Designing a nanobody against a Streptomyces sigma factor domain protein

The surface this nanobody comes to cover is a patch of helices and an adjoining loop, with hydrophobic, aromatic and charged side chains close together. It belongs to an RNA polymerase sigma factor 70 region 4 type 2 domain-containing protein from Streptomyces. All structures and binding outcomes here are computed predictions, not measurements.

The target sequence, which may be one domain of the protein: MRNESRYIQYARARSLAPGAARGVVDSVLRALVDDWPRIIMSDRPASEAWRILTRRVAAARNSPPFRDDRGTDAVHRALEGQEADVFLLRYRMSLSLEETADLMGLEVPAVTVALRKGMSDLLDPQ

The starting nanobody: EVQLVESGGGVVQPGGSLRLSCVASRIDYNIQIAAWYRQTPGNQRDWLATIFDDGSTNYADSVKGRFTVSRDNAKNTVYLQMNSLRPEDTALYYCRDVLTGYWGQGTLVTVSS

Predicted starting complex, target first:
């Protein structure tokens, strides 16, 4: 819930319009409040929150009129899942390794591994 | 859409130098992570160098020490300084924004005596 502005930035970086980004993030925050006892008792509460956000952003991204793939989400075209999100947070949102790890509910070494693997994939000229 | 545009290619003697430039076709597009590649006929494009938005760099062993990638964020331009050129450096050179996947059309470098 302290991460609202970063959630909105993520939704906007995934090409949602401002109103759609706000609406999705509001729905995520309501879901977190409603399920808070389970989430806080989990091994990684931030990872649970991140999973809810990414699923709802992806669902909204696939709805008309948001099915425009013209370069605004090329990272998610070239990379899968966690690797794509790490790149987006690190390079589109300029978060540090620690900030990226904290927001996604990961350890910093896992972020570093995802960046290395994703860079190898992105550099392949295909 | 966006097109990257390379320039600065040409013919140079062995031991010579060239500086390549890469710009975006739209002023509202910022190059995020840039990489340089080269391609000879009948071969795949080879990665040469990457420059990140914070200015950090990484190089292929084949060009380390001879090529330097740099950027001028105020001009939204990425450069490849090529020194001590050899005939085997003859290739079509490409710029790519790694995060968006956009390529340039290439600039030809010919190194011959």
């Amino acid at each position: 819930m302290r991460n609202e502005s970063r959630y909105i930035q993520y939704a906007r970086a995934r090409s949602l319009a401002p109103g759609a980004a706000r609406g999705v993030v509001d729905s995520v925050l309501r879901a977190l409040v409603d399920d808070w006892p389970r989430i806080i008792m989990s091994d990684r509460p931030a990872s649970e929150a991140w999973r809810i956000l990414t699923r709802r952003v992806a669902a909204a991204r696939n709805s008309p009129p948001f099915r425009d793939d013209r370069g605004t989400d090329a990272v998610h075209r070239a990379l899968e899942g966690q690797e794509a999100d790490v790149f987006l947070l690190r390079y589109r949102m300029s978060l540090s390794l620690e900030e990226t790890a904290d927001l996604m509910g990961l350890e910093v070494p896992a972020v570093t591994v995802a960046l290395r693997k994703g860079m190898s994939d992105l550099l392949d000229p295909q | 859409e966006v097109q990257l545009v390379e320039s600065g290619g040409g013919v140079v003697q062995p031991g010579g130098s060239l500086r390549l430039s890469c710009v975006a076709s739209r002023i509202d597009y910022n190059i995020q992570i840039a990489a340089w590649y080269r391609q000879t006929p009948g071969n795949q494009r080879d990665w040469l160098a990457t420059i990140f938005d914070d200015g950090s760099t990484n190089y292929a062993d084949s060009v380390k020490g001879r090529f330097t990638v740099s950027r001028d964020n105020a001009k939204n331009t990425v450069y490849l300084q090529m020194n001590s050129l050899r005939p085997e450096d003859t290739a079509l050179y490409y710029c790519r924004d790694v995060l968006t996947g956009y390529w340039g059309q290439g600039t030809l470098v010919t190194v011959s005596s």

Residues are numbered sequentially along each chain, not by an antibody scheme. Each design is made from the best one so far, called the template, and compared with it. The first template is the starting nanobody, which has no reliable modelled position on the target.

Is the R96N design, mutated in the binder's CDR3 loop, predicted to bind the target more strongly? No, it appears to bind more weakly. A long, positive side chain becomes a short, neutral amide. Neither version docks convincingly, so contacts cannot explain the loss, and the template stays.

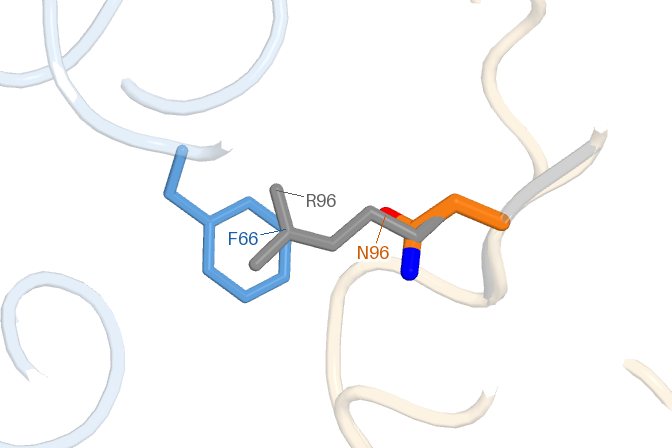
R96N near target Phe66, with the old binder laid onto the new pose; in the close-ups the old side chain is gray, the new one orange and the target's residues blue. Here and below, any dashes link polar atoms that lie close in one sampled model; a bond that most other predictions lack is treated as absent in the text.

Does R96M give this binder better affinity than the template has? No, predicted affinity is poorer. Methionine keeps much of arginine's length but lacks its charge and hydrogen bond donors. That may matter, though the placement is again too uncertain to tell. Arg96 stays.

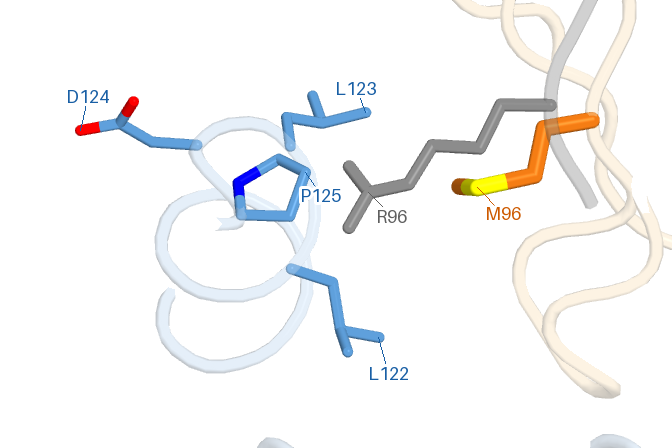
R96M with target Leu122, Leu123, Asp124 and Pro125.

Is binding preserved with I33Y in CDR1 and T100V in CDR3? No, it is predicted to be reduced. One mutation adds an aromatic ring and the other removes a hydroxyl. With no dependable pose, neither can be singled out, and both are dropped.

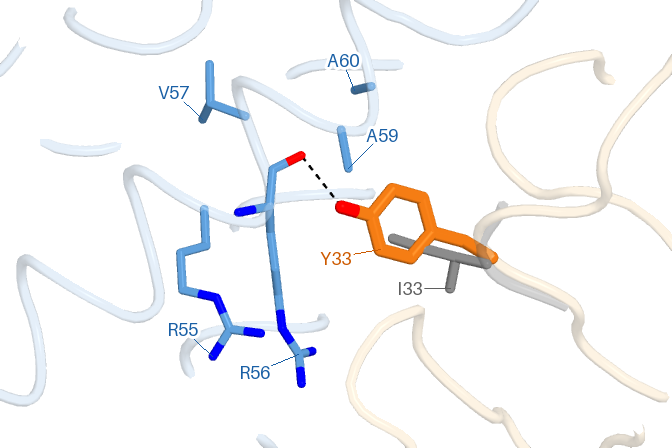
I33Y with target Arg55, Arg56, Val57, Ala59 and Ala60, the old binder laid onto the new pose.

Is there any binding benefit from I33V? The prediction shows no benefit and no harm. Valine is a slightly smaller branched hydrophobe, and the binder still finds no settled position. The template keeps Ile33.

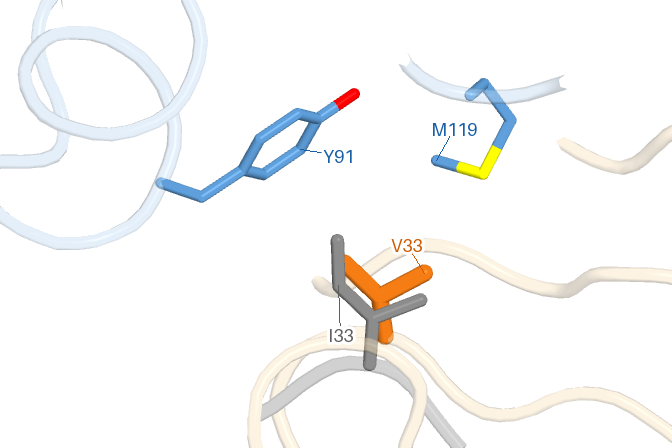
I33V with target Tyr91 and Met119.

Is the Y102F design, mutated in CDR3, predicted to bind more strongly? No, it appears comparable. The ring loses its hydroxyl, and Phe102 makes no lasting contact with the target. Tyr102 stays.

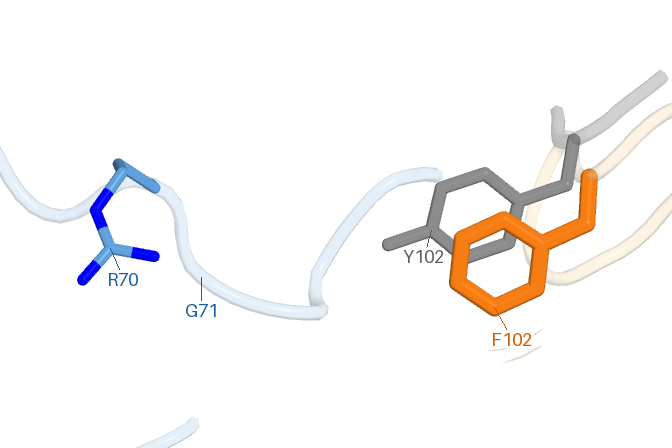
Y102F with target Arg70 and Gly71.

Does D53L in CDR2 give better affinity than the template has? Yes, predicted affinity is better. The binder now has a credible pose, yet Leu53 itself has no consistent contact with the target, so contacts do not explain the gain. Replacing a negative charge with a hydrophobe may act indirectly on the loop. This design becomes the template.

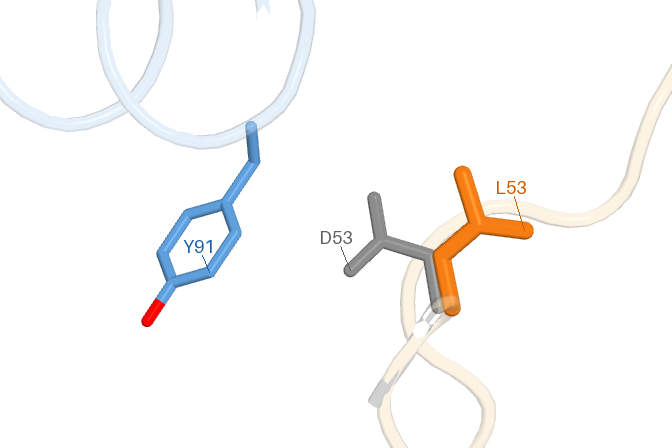
D53L with target Tyr91.

Is binding preserved with F52E, next door in CDR2? It is predicted to be preserved and improved. Phe52 lies against target Tyr91 and Met119. Glu52 gives up Met119 but still rests on Tyr91 and adds a hydrogen bond to it, while binder Tyr102 loses its packing on target Thr72. A tyrosine offers both a ring and a hydroxyl, and a partner that can use both may suit it better than a purely nonpolar one. Glu52 is carried forward.

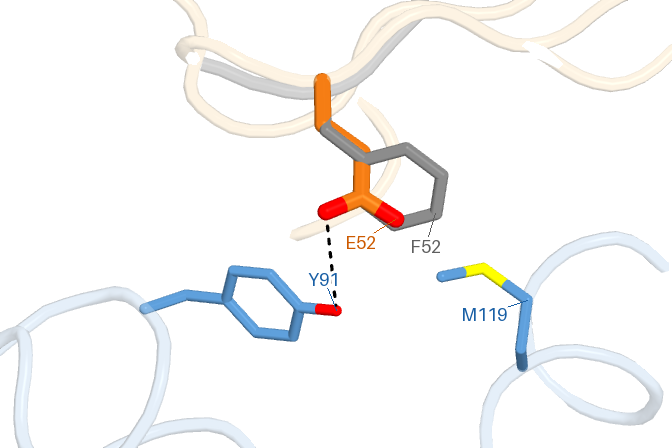
F52E with target Tyr91 and Met119.

Is there any binding benefit from Q32L in CDR1 together with T100D in CDR3? Yes, a predicted benefit. Gln32 only grazes target Tyr91, whereas Leu32 packs against it. Thr100 just brushes target Ala74, whereas Asp100 forms a salt bridge with target Arg92. Binder Arg96 loses a hydrogen bond to the backbone of target Asp124, but the new packing and charge pairing seem to outweigh that. The credit cannot be divided, and both mutations join the template.

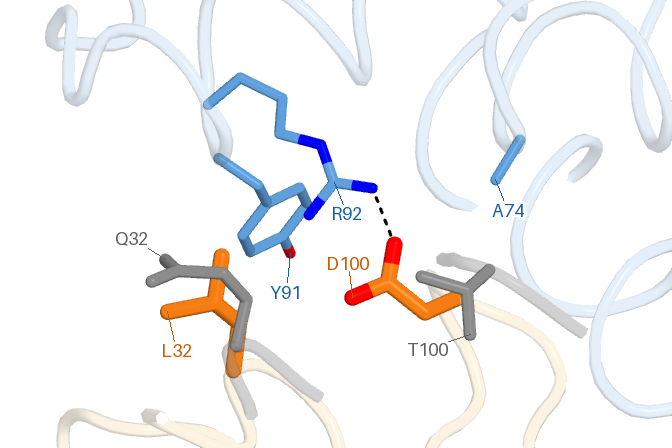
T100D and Q32L with target Ala74, Tyr91 and Arg92.

Is the design with V98I and L99M, both in CDR3, predicted to bind more strongly? Yes, it appears to. Ile98 leans on target Leu122 and Leu123, as Val98 does. Leu99 packs only on target Tyr91, while the longer, more flexible Met99 also reaches Val75, Phe87 and Arg92. Binder Arg96 also gains a hydrogen bond to the backbone of target Leu123. Fuller coverage of the hydrophobic surface is a plausible reason, though neither mutation is tested alone. Both are carried forward.

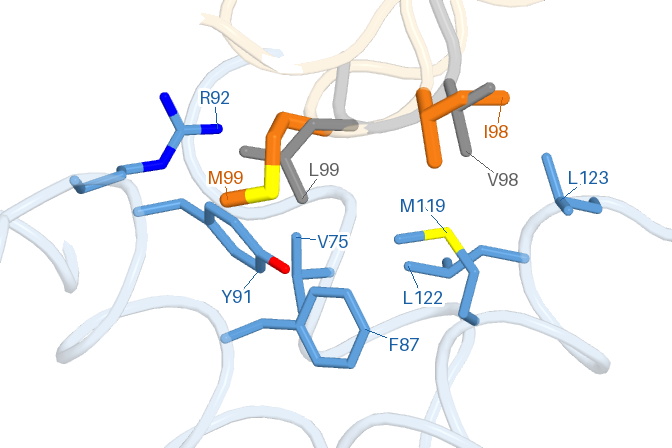
L99M and V98I with target Val75, Phe87, Tyr91, Arg92, Met119, Leu122 and Leu123.

Does M99G give better affinity than the template has? No, predicted affinity is far poorer. Without a side chain, position 99 loses its packing on target Val75, Phe87, Tyr91 and Arg92, leaving just a backbone hydrogen bond to Arg92. Binder Leu32 also comes off Tyr91. Methionine probably anchors this area, and glycine may loosen the loop as well. Met99 stays.

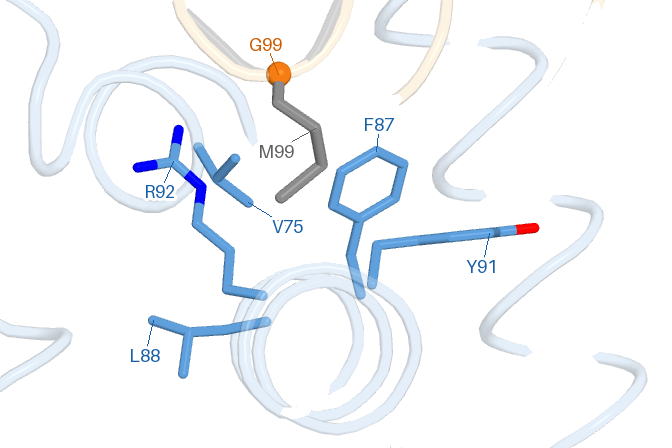
M99G with target Val75, Phe87, Leu88, Tyr91 and Arg92.

Is binding preserved with A35S in CDR1 and R96K? No, it is predicted to be reduced. Ser35, like Ala35, scarcely meets target Leu123. In this template, Arg96 hydrogen bonds to the backbone of target Leu122, Leu123 and Asp124, while Lys96 reaches only that of Leu122. Arginine's broad guanidinium group can span neighboring carbonyls more readily than lysine's amine, which suggests that charge alone is not enough. Serine may share the blame, and neither mutation is kept.

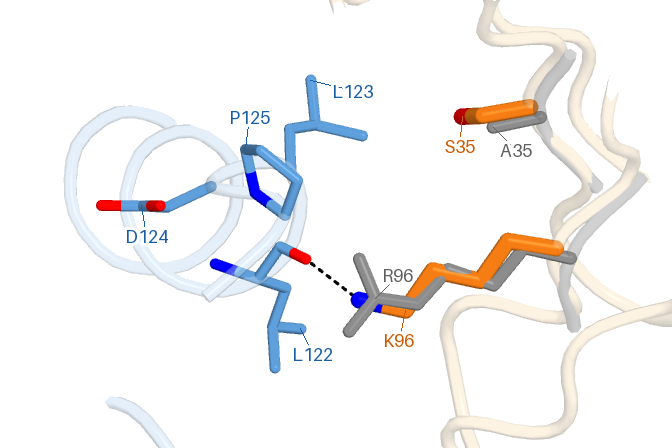
R96K and A35S with target Leu122, Leu123, Asp124 and Pro125.

Is there any binding benefit from R96H with D100S? None, the pair is a large predicted liability. The shorter His96 loses arginine's hold on the target backbone and finds no stable contact. Ser100 trades the salt bridge with target Arg92 for a faint touch on Ala74 and Arg77, and binder Met99 slips off Arg92. Losing both polar attachments at once could explain the size of the drop. The template is unchanged.

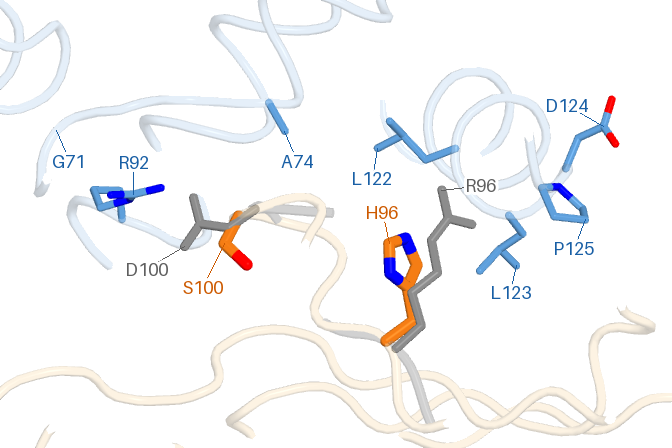
D100S and R96H with target Gly71, Ala74, Arg92, Leu122, Leu123, Asp124 and Pro125.

Is the Y102L design predicted to bind more strongly? No, it appears comparable. Tyr102 only skims target Gly71, and Leu102 makes no persistent contact. As with phenylalanine earlier, little seems to depend on this side chain. Tyr102 remains.

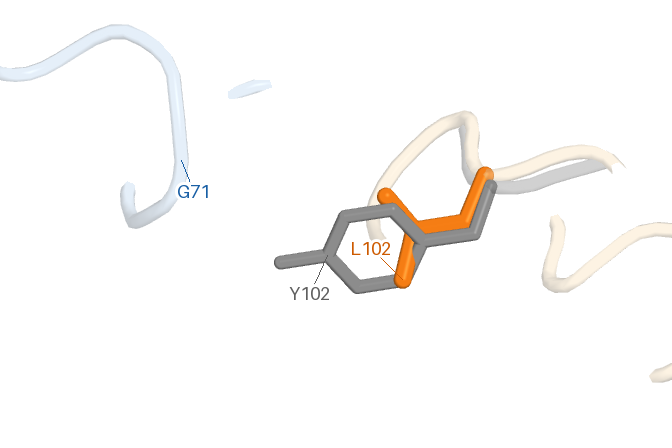
Y102L with target Gly71.

Does A35K with D100E give better affinity than the template has? No, predicted affinity is far poorer. The template has Ala35 just touching target Leu123 and Asp100 paired with target Arg92, but this design has no trustworthy pose. A long, charged lysine may fit badly beside the leucine, or the longer acid may be misplaced. This design alone cannot say which, and it is set aside.

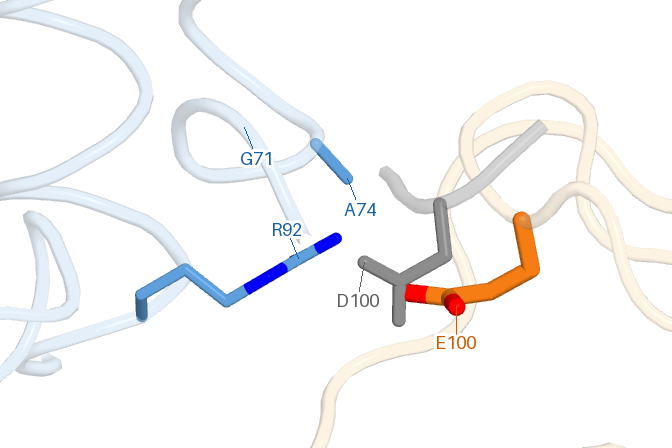
D100E with target Gly71, Ala74 and Arg92.

Is binding preserved with I33M and R96L? No, it is predicted to be greatly reduced, and the binder no longer docks reliably. In the template, Ile33 nestles against target Phe87, Tyr91 and Met119, and Arg96 grips the backbone from Leu122 to Asp124. A leucine side chain cannot make those hydrogen bonds, and methionine may fit differently from the branched isoleucine. Their shares are unknown, and both are dropped.

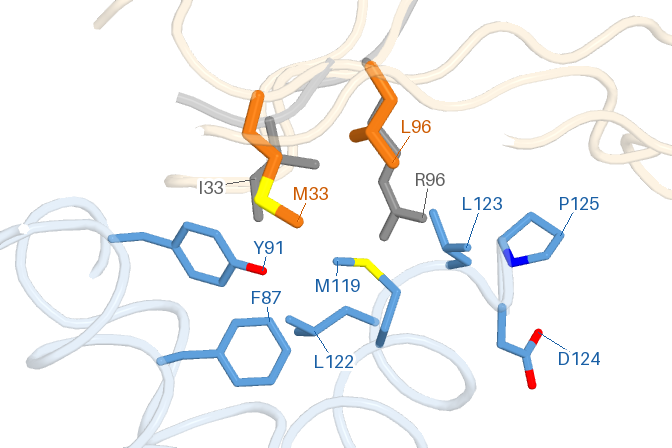
I33M and R96L with target Phe87, Tyr91, Met119 and Leu122 to Pro125, the variant laid onto the earlier design's pose.

Is there any binding benefit from A35L with R96K? None, this is a large predicted liability, with no convincing pose left. The earlier design with Lys96 and Ser35 loses less and stays docked, so the extra damage points to Leu35. Although alanine hardly touches target Leu123, there may be no room for a bulky residue here. The template stays.

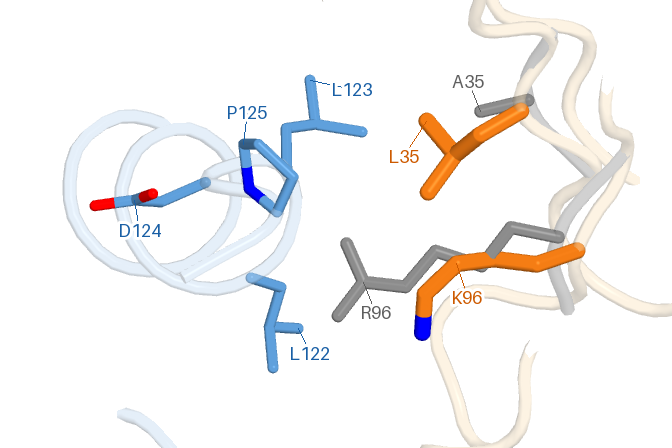
R96K and A35L with target Leu122 to Pro125, the variant laid onto the earlier design's pose.

Is the design with D100E alone predicted to bind more strongly? No, it appears comparable. Glu100 keeps the salt bridge with target Arg92, although binder Met99 no longer packs on that arginine. Either acid seems to serve, which points to Lys35 as the main problem in the earlier A35K and D100E pair. Asp100 stays.

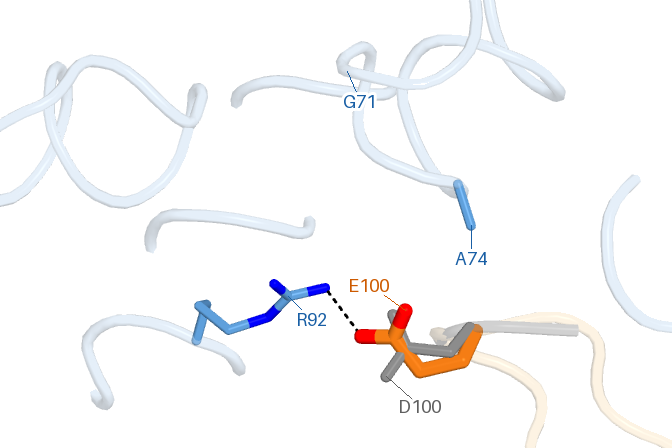
D100E with target Gly71, Ala74 and Arg92.

The best design overall is the template carrying Q32L, F52E, D53L, V98I, L99M and T100D. It is predicted to bind far better than the starting nanobody, with a confidently modelled interface.

Its sequence: EVQLVESGGGVVQPGGSLRLSCVASRIDYNILIAAWYRQTPGNQRDWLATIELDGSTNYADSVKGRFTVSRDNAKNTVYLQMNSLRPEDTALYYCRDIMDGYWGQGTLVTVSS

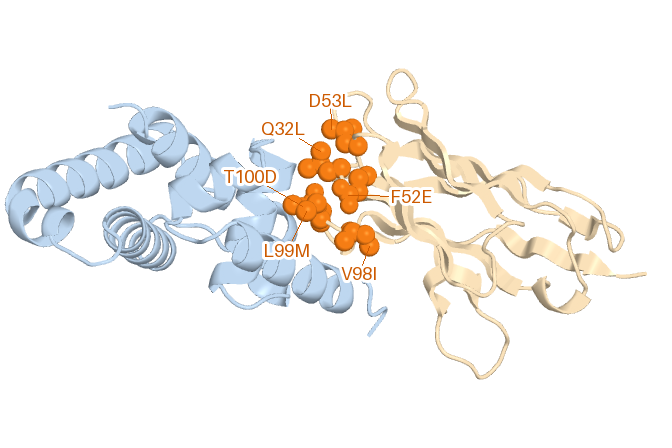
The whole final complex, with the target pale blue, the binder pale orange and the side chains that differ from the start as orange spheres.

On the helical surface around target Tyr91, the predictions favor hydrophobic coverage with well-placed polar partners. Binder Leu32 and Ile33 pack on that tyrosine, with Ile33 also covering Phe87 and Met119, and Glu52 supplies a hydrogen bond. Position 99 does best with a long, flexible hydrophobe, methionine, that extends to target Val75 and Phe87. Position 100 suits an acid, aspartate or glutamate, facing target Arg92. Leucine is favored over aspartate at 53 for reasons the contacts do not reveal, while position 102 tolerates each substitution tried.

Along target Leu122 to Pro125, the predictions favor arginine at binder position 96 to hydrogen bond to the backbone, and a branched hydrophobe at 98 against the leucines. Unmutated framework residues complete this side: Tyr37 bonds to the Leu123 backbone, Tyr37 and Trp47 pack on Leu123, and Tyr37, Arg45 and Trp103 meet Pro125. The predictions argue against stripping the side chain from 99, putting a large residue at 35, or replacing Arg96, since every design without that arginine fares worse.